Scientist: The target is a DUF3775 domain-containing protein from Paracoccaceae: MPEIHPDIVAQVILLAREAEDSGSSTARAELSAFIAGLTEDDALALVAIAWIGRESFAPEEWDEALSTARDEARSPTESYLAGLPQLAGYLEDGLEALGISAGEAEEDLM

The starting binder is a nanobody: QVQLQESGGGLVQAGGSLRLSCAASGNISSINYMGWYRQAPGKEREFVAAIIRDGTPYYADSVKGRFTISRDNAKNTVYLQMNSLKPEDTAVYYCASNARLYWGQGTQVTVSS

Predicted complex (target, then binder):
């Protein structure tokens, strides 16, 4: 199960949705900055959640997804994540698959 | 539980400079990111610049090359040096921590043509 605080994931979802909806380089810079400020463990957890949301891993494969994210990191995590065109949707779907309400987490930040 | 206090705003002619400061207090160990946002009249608040814990800065394209964000960790203070100011930089500038979680009260910057 992910150890990243749900509020952090919700923040990334909101920033990613804004970047996706606007297409703005300003919104993408904000998203990249927030992810870059996270601990390595939190950033890798985001990758694993996104991979589960895009169905590259099942939710039961959390440990495998996280291990893969750690072992195969080849670029800064913020660059990778900010480059995913559906990041917000992947994270929302990943949280849902893992049994965490994406809507409630986002509401706490609004 | 983070408190942010901005200062340094004012009136300046186009082409001029200002330096904004944001002092943080409270649970400062929880701050991963400090940044500046701005809101012009009738517009939504927009990202300007951020600096993360290791000192790496990030900028909106509209300010890149003109604004510089920096920090003094001993004082828990972040600075925004604003050079080559333009009338379109006129806005209330807000300090924020951890992206949009905690906000200061804002400081007015007015750039006259």
């Amino acid at each position: 199960m992910p150890e990243i605080h749900p509020d952090i994931v919700a923040q990334v979802i909101l920033l990613a949705r804004e970047a996706e909806d606007s297409g703005s380089s300003t919104a993408r810079a904000e998203l990249s900055a927030f992810i870059a400020g996270l601990t390595e463990d939190d950033a890798l957890a985001l990758v694993a959640i996104a991979w589960i949301g895009r169905e590259s891993f099942a939710p039961e494969e959390w440990d495998e997804a996280l291990s893969t994210a750690r072992d195969e990191a080849r670029s800064p995590t913020e660059s990778y994540l900010a480059g995913l065109p559906q990041l917000a949707g992947y994270l929302e779907d990943g949280l849902e698959a893992l049994g965490i309400s994406a809507g409630e987490a986002e509401e706490d930040l609004m | 539980q983070v408190q942010l206090q901005e200062s340094g705003g004012g009136l300046v002619q186009a082409g001029g400079s200002l330096r904004l400061s944001c002092a943080a207090s409270g649970n400062i160990s929880s701050i991963n990111y400090m940044g500046w946002y701005r809101q012009a009249p009738g517009k939504e608040r927009e990202f300007v610049a951020a600096i993360i814990r290791d000192g790496t800065p990030y900028y909106a394209d509209s300010v890149k090359g003109r604004f510089t964000i920096s920090r003094d960790n001993a004082k828990n203070t972040v600075y925004l040096q604003m050079n080559s100011l333009k009338p379109e930089d006129t806005a209330v500038y807000y300090c924020a921590s951890n992206a949009r979680l905690y906000w200061g009260q804002g400081t007015q910057v007015t750039v006259s043509s």

Where does it sit?

Colleague: It is modelled against a mostly helical surface, chiefly target S25 to L38. Numbering runs sequentially along each chain, without an antibody scheme. In the binder's CDR1, Y33 lies against target A33 and F34. In CDR2, I52 covers target A36 and G37, and Y58 covers target S32, A33 and A36. In CDR3, R100 touches target L15 and forms salt bridges with target E18 and E30. The binder's framework contributes Y37, F47, A60 and D61. These structures are computed rather than measured, as is every verdict on whether a swap strengthens, weakens or preserves binding.

Scientist: What happens with I52L, Y58H and L101A together in the binder?

Colleague: Predicted affinity is much lower than for the start, and the variant cannot be placed reliably on the target. It alters both CDR2 contacts and shortens a CDR3 leucine that touched target L109, so no single swap can be blamed.

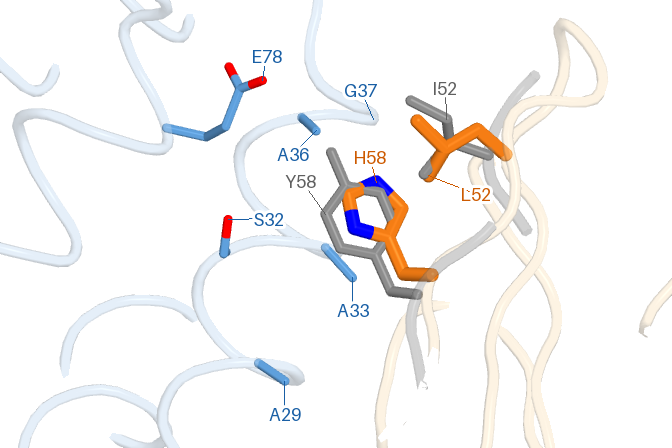
Y58H and I52L near target S32, A33, A36 and G37, with old side chains gray, new ones orange and target residues blue. Throughout, dashed lines are the polar contacts of just the one model drawn; a bond that most other predictions lack is treated as absent in the text.

Scientist: And I52T, R100V and L101F?

Colleague: Predicted binding is weaker. Threonine keeps target A36 but loses G37, valine cannot make the arginine's salt bridges, and phenylalanine finds no lasting partner. Binder N98 and A99 also let go of target Q11. Losing the charge pairs plausibly matters, though the effects are mixed together.

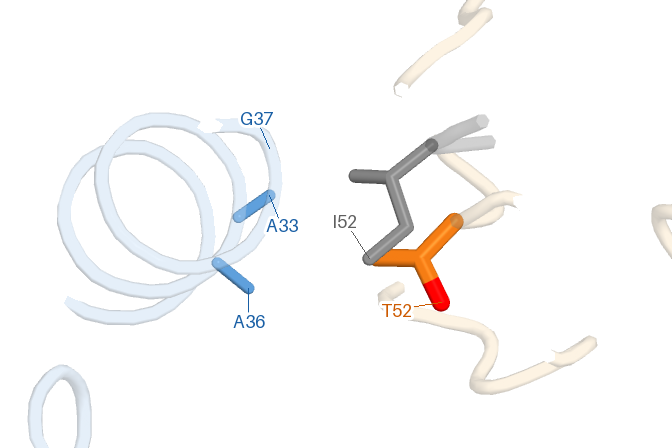
I52T beside target A33, A36 and G37.

Scientist: What about I52N alone?

Colleague: Predicted affinity decreases sharply, and no dependable bound arrangement emerges. Isoleucine rested on target A36 and G37, which offer little beyond a methyl group and backbone. A polar amide probably suits that patch poorly.

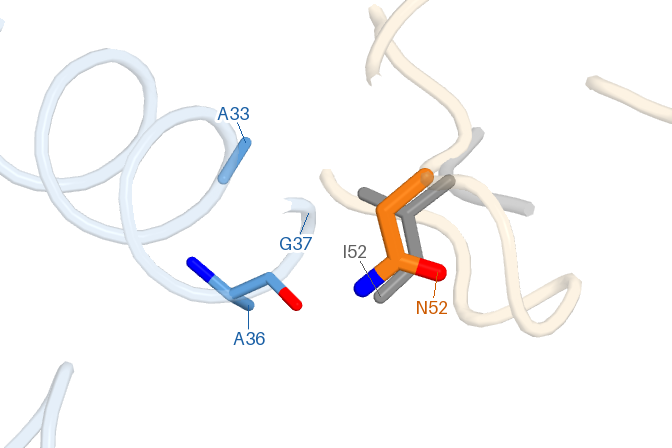
I52N near target A33, A36 and G37.

Scientist: Suppose N32L in CDR1 comes with N98D and R100V in CDR3.

Colleague: That is predicted to be strongly deleterious, leaving the binder's placement uncertain. Originally, binder N32 grazed target G37, and the backbone of N98 hydrogen-bonded to target Q11. Removing a positive charge while adding a negative one may be costly near target E18 and E30.

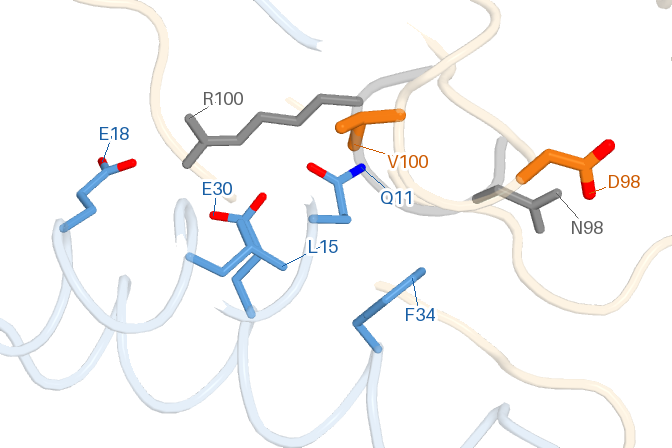
R100V and N98D laid onto the earlier design's pose, with target Q11, E18, E30 and F34.

Scientist: How does Y33L fare?

Colleague: Predicted affinity is higher, so this variant replaces the start as the working design. Leucine touches target A33 and F34 just as tyrosine did, and binder N32 now settles against target G37. A smaller, wholly nonpolar side chain may let CDR1 fit the helix more closely.

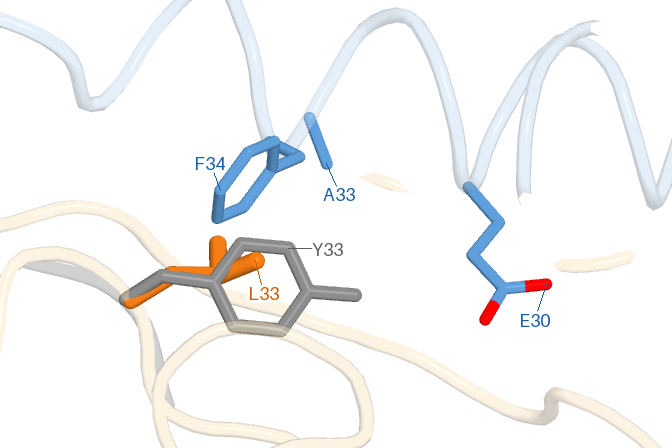
Y33L beside target E30, A33 and F34.

Scientist: On that design, what does Y58F do?

Colleague: Predicted binding is stronger, and the swap is carried forward. The ring still covers target S32, A33 and A36, which suggests that this patch is better served without the hydroxyl. Binder N32 gains a hydrogen bond to the backbone of target G37, although binder L33 loses target F34 and binder I52 loses target G37.

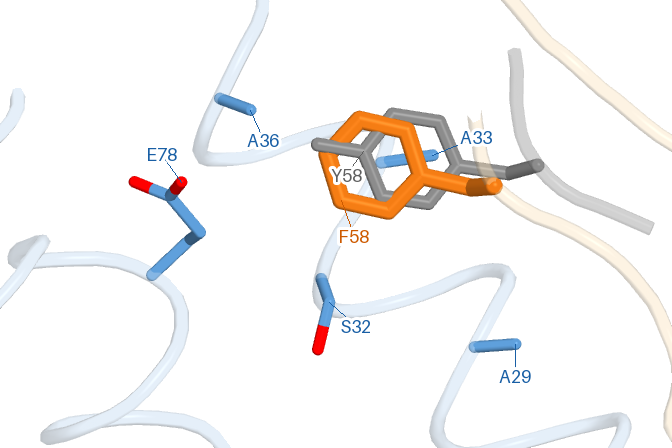
Y58F with target S32, A33, A36 and E78.

Scientist: What if position 33 becomes threonine, L33T?

Colleague: Predicted affinity decreases. Leucine sat against target A33, whereas the shorter, more polar threonine only brushes target A33, F34 and G37. Binder N32 loses its hydrogen bond too. Despite some contacts gained elsewhere, the site seems to prefer leucine's nonpolar reach.

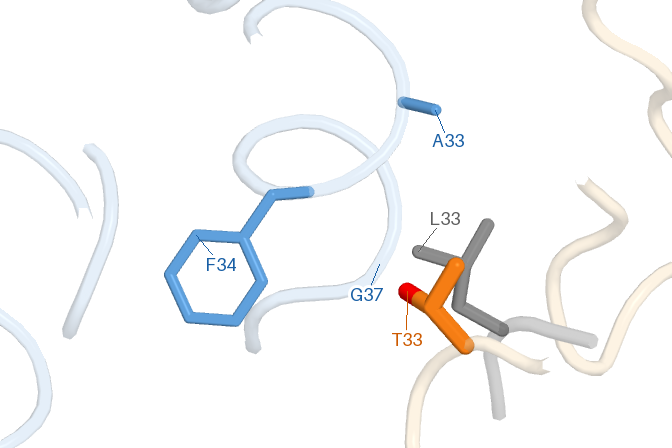
L33T near target A33, F34 and G37.

Scientist: And R100G by itself?

Colleague: It is predicted to be deleterious. Glycine has no side chain to reach target E18 and E30, so both salt bridges disappear with nothing in their place. That supports a role for the charge pairing, although glycine might also loosen CDR3.

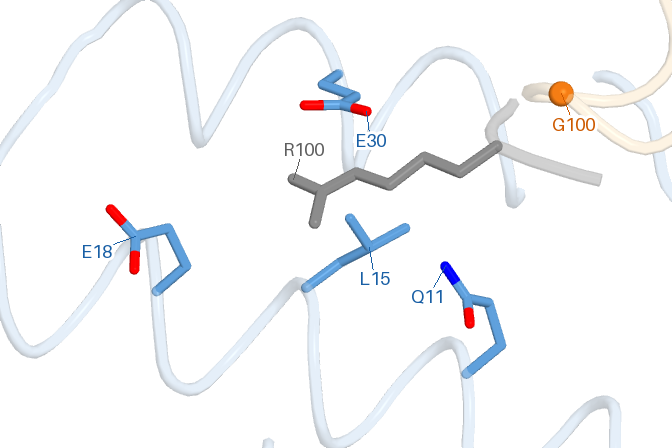
R100G with target Q11, L15, E18 and E30.

Scientist: What comes of F58A?

Colleague: Predicted binding is far weaker. The ring spanned target S32, A33 and A36, while alanine scarcely reaches target A29 and A33. Binder N32 also comes away from target G37. New contacts by binder L33, I52 and R100 apparently cannot make up for the missing broad surface.

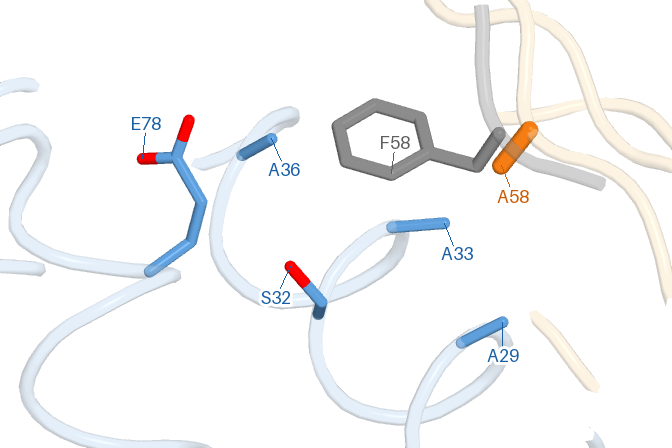
F58A beside target A29, S32, A33 and A36.

Scientist: How about A50W, also in CDR2?

Colleague: Predicted affinity is much lower, with no trustworthy model of the complex. The alanine only skimmed target A33. My inference is that the space there is too tight for tryptophan's double ring.

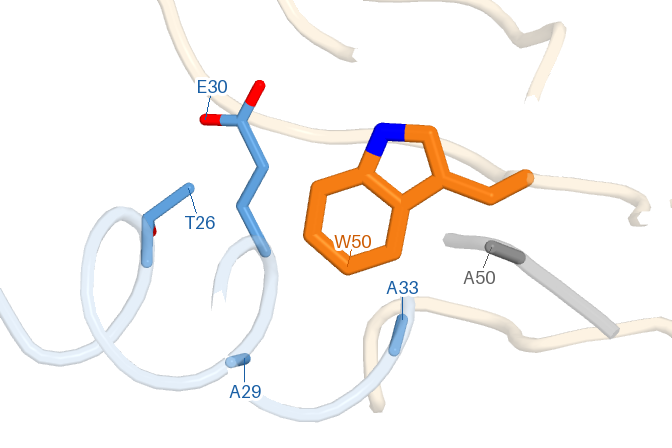
A50W near target T26, A29, E30 and A33.

Scientist: What does F58H give?

Colleague: Weaker predicted binding. Histidine holds on to target A33 but loses S32 and A36, and binder N32 gives up its hydrogen bond. The penalty is milder than with alanine, consistent with a smaller, more polar ring doing part of phenylalanine's job.

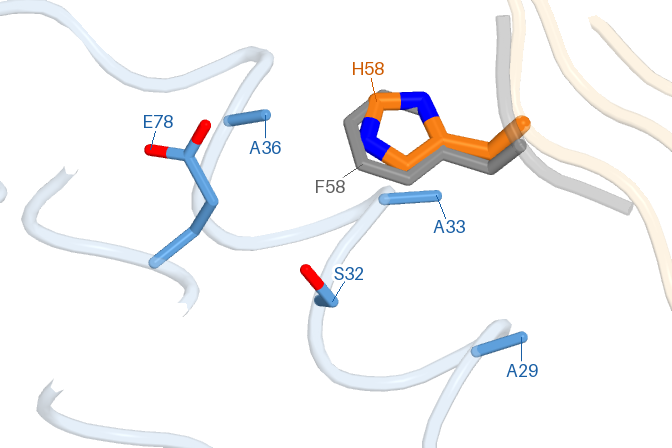
F58H with target S32, A33 and A36.

Scientist: Take Y59M, N98I and R100K together.

Colleague: Predicted affinity decreases greatly. Position 59, in CDR2, grazes target A29 either way, and position 98 loses its faint touch on target F34. Lysine keeps the salt bridge to target E30 but not E18. Arginine's broader charged group may be better at spanning both, though the other swaps could share the cost.

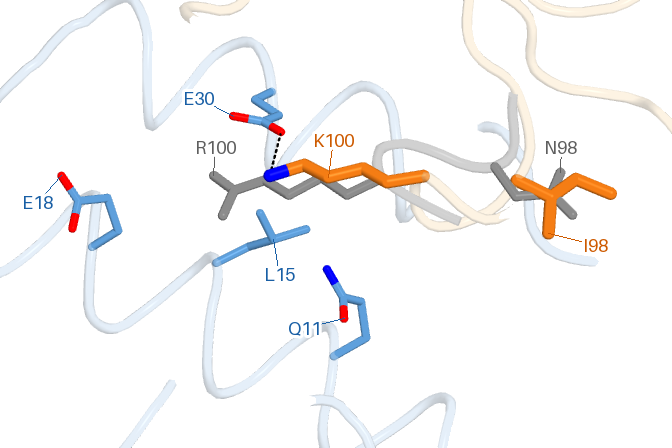
R100K and N98I near target Q11, L15, E18 and E30.

Scientist: What about N32Y, I52V and L101E?

Colleague: The combination is predicted to be beneficial, and all three enter the working design. Tyrosine trades the asparagine's hydrogen bond for wider packing across target F34, G37 and L38. Valine reaches both target A36 and G37, and binder L33 regains target F34. Position 101 has no stable contact before or after. The added packing is a plausible cause, but no swap can be credited alone.

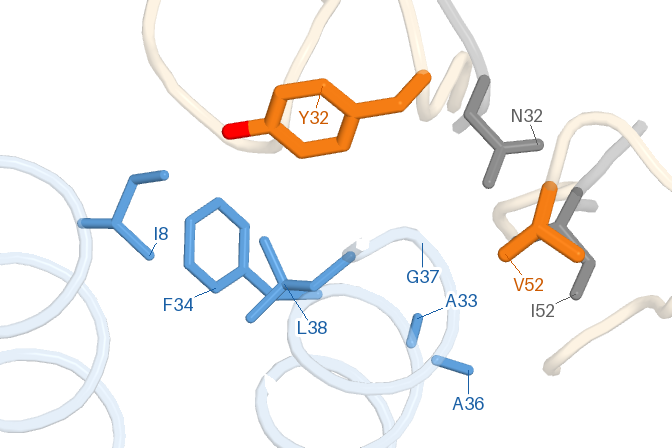
N32Y and I52V beside target F34, A36, G37 and L38.

Scientist: From there, what do Y32N, L33Y and F58Y do?

Colleague: Predicted binding is much weaker with these starting residues restored. Position 32 keeps target G37 but loses F34 and L38. Both tyrosines retain their predecessors' contacts, and binder Y58 even adds a hydrogen bond to target E78, so an extra hydrogen bond is no guarantee of a better design.

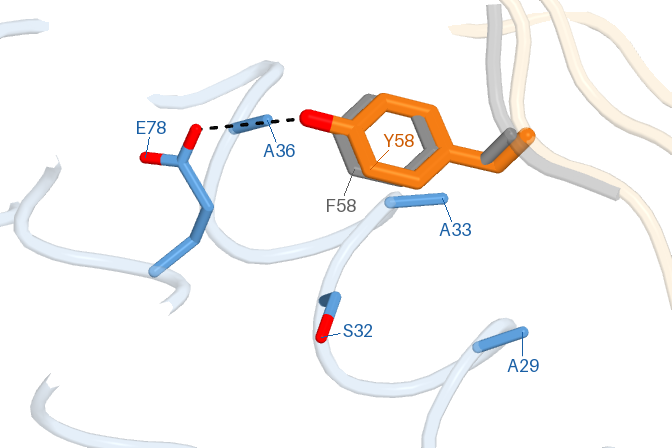
F58Y with target S32, A33, A36 and E78.

Scientist: And Y32N with V52F and R100L?

Colleague: Predicted affinity is far lower, and the variant has no convincing position on the target. It removes the ring that lay on target F34, G37 and L38, adds bulk by target A36, and drops the charge facing target E18 and E30. Any of these could contribute.

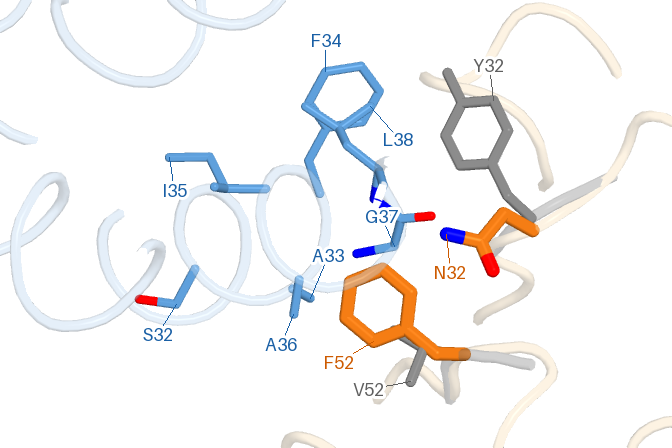
V52F and Y32N laid onto the earlier design's pose, with target F34, A36, G37 and L38.

Scientist: What does L33Y do on its own?

Colleague: Predicted affinity decreases. Both residues touch target A33 and F34, so the contacts don't explain the difference. It does agree with the earlier preference for leucine over tyrosine, now with a different neighbor at position 32.

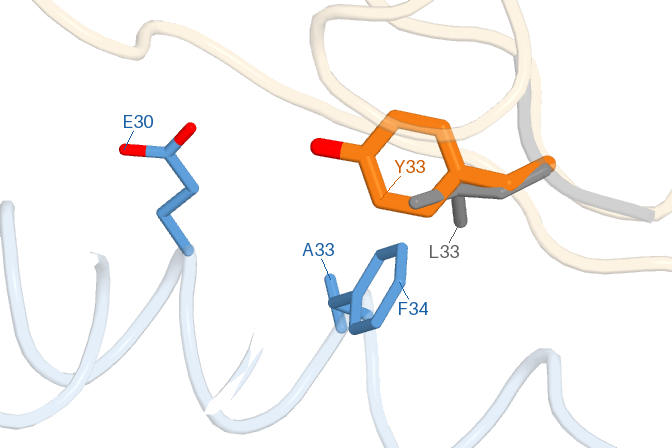
L33Y near target E30, A33 and F34.

Scientist: How do F58Y, Y59Q and N98Q fare together?

Colleague: They are predicted to be strongly deleterious. Binder Y58 adds packing and a hydrogen bond with target E78, while the glutamines make the same glancing contacts as before, with target A29 and F34. Binder Y32 loses target F34. Perhaps the binder shifts a little, but the contacts hardly account for so large a drop.

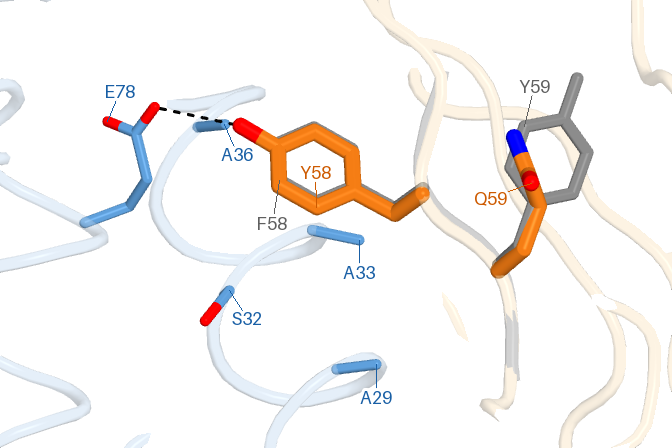
F58Y and Y59Q beside target A29, S32, A33, A36 and E78.

Scientist: What happens with V52Y?

Colleague: Predicted binding is far weaker, and the complex cannot be modelled with confidence. Valine fitted against target A36 and G37. With such small residues the helix backbone is close by, so a large ring probably has nowhere to go.

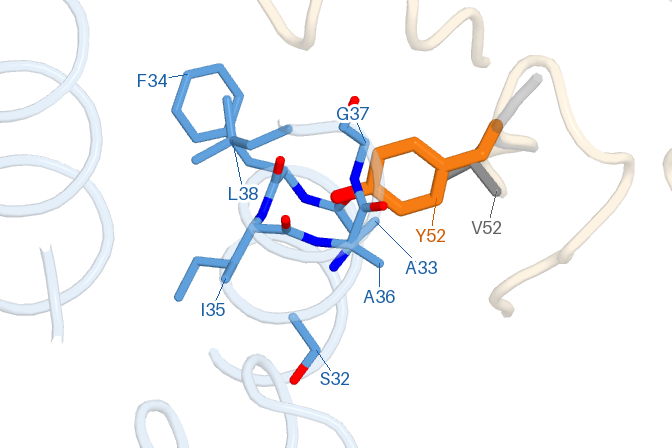
V52Y laid onto the earlier design's pose, with target A33, A36 and G37.

Scientist: And V52Q?

Colleague: Predicted affinity is much lower. Yet glutamine keeps target A36 and G37 and hydrogen-bonds to the A36 backbone, while binder R100 gains target L15. Contacts alone don't explain this. Stripping water from an amide may cost more than the bond returns, which would also fit the asparagine result.

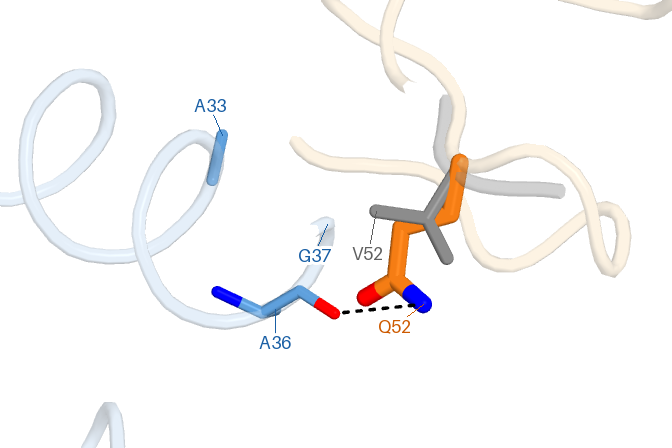
V52Q with target A33, A36 and G37.

Scientist: Which design comes out best overall?

Colleague: The one carrying N32Y, Y33L, I52V, Y58F and L101E. Its predicted binding is far stronger than the start's, and its interface is modelled confidently. Its sequence is: QVQLQESGGGLVQAGGSLRLSCAASGNISSIYLMGWYRQAPGKEREFVAAIVRDGTPFYADSVKGRFTISRDNAKNTVYLQMNSLKPEDTAVYYCASNAREYWGQGTQVTVSS

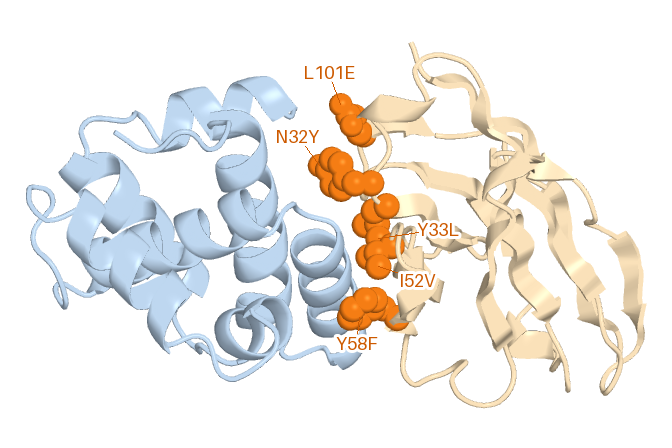
The whole final complex, with the target pale blue, the binder pale orange and side chains that differ from the start as orange spheres.

Scientist: So what does this target want from a binder?

Colleague: The predictions favor closely fitted, largely nonpolar cover over target S32 to L38. In the binder, that means leucine at 33, phenylalanine at 58, and a compact, beta-branched hydrophobic residue at 52, valine or isoleucine. Tyrosine at 32 extends the cover, although its benefit appears only alongside other swaps. Next to that patch, they favor arginine at 100 to pair with target E18 and E30. Binder Y37, F47, A60 and D61 hold the stretch from target S25 to E30, and binder A99 touches target F34, but alternatives there are untested.

The predictions argue against amides or large rings at 52, tryptophan at 50, threonine or tyrosine at 33, a smaller or more polar residue at 58, and removing the arginine at 100. Along this helix, they favor a snug nonpolar fit over an added hydrogen bond.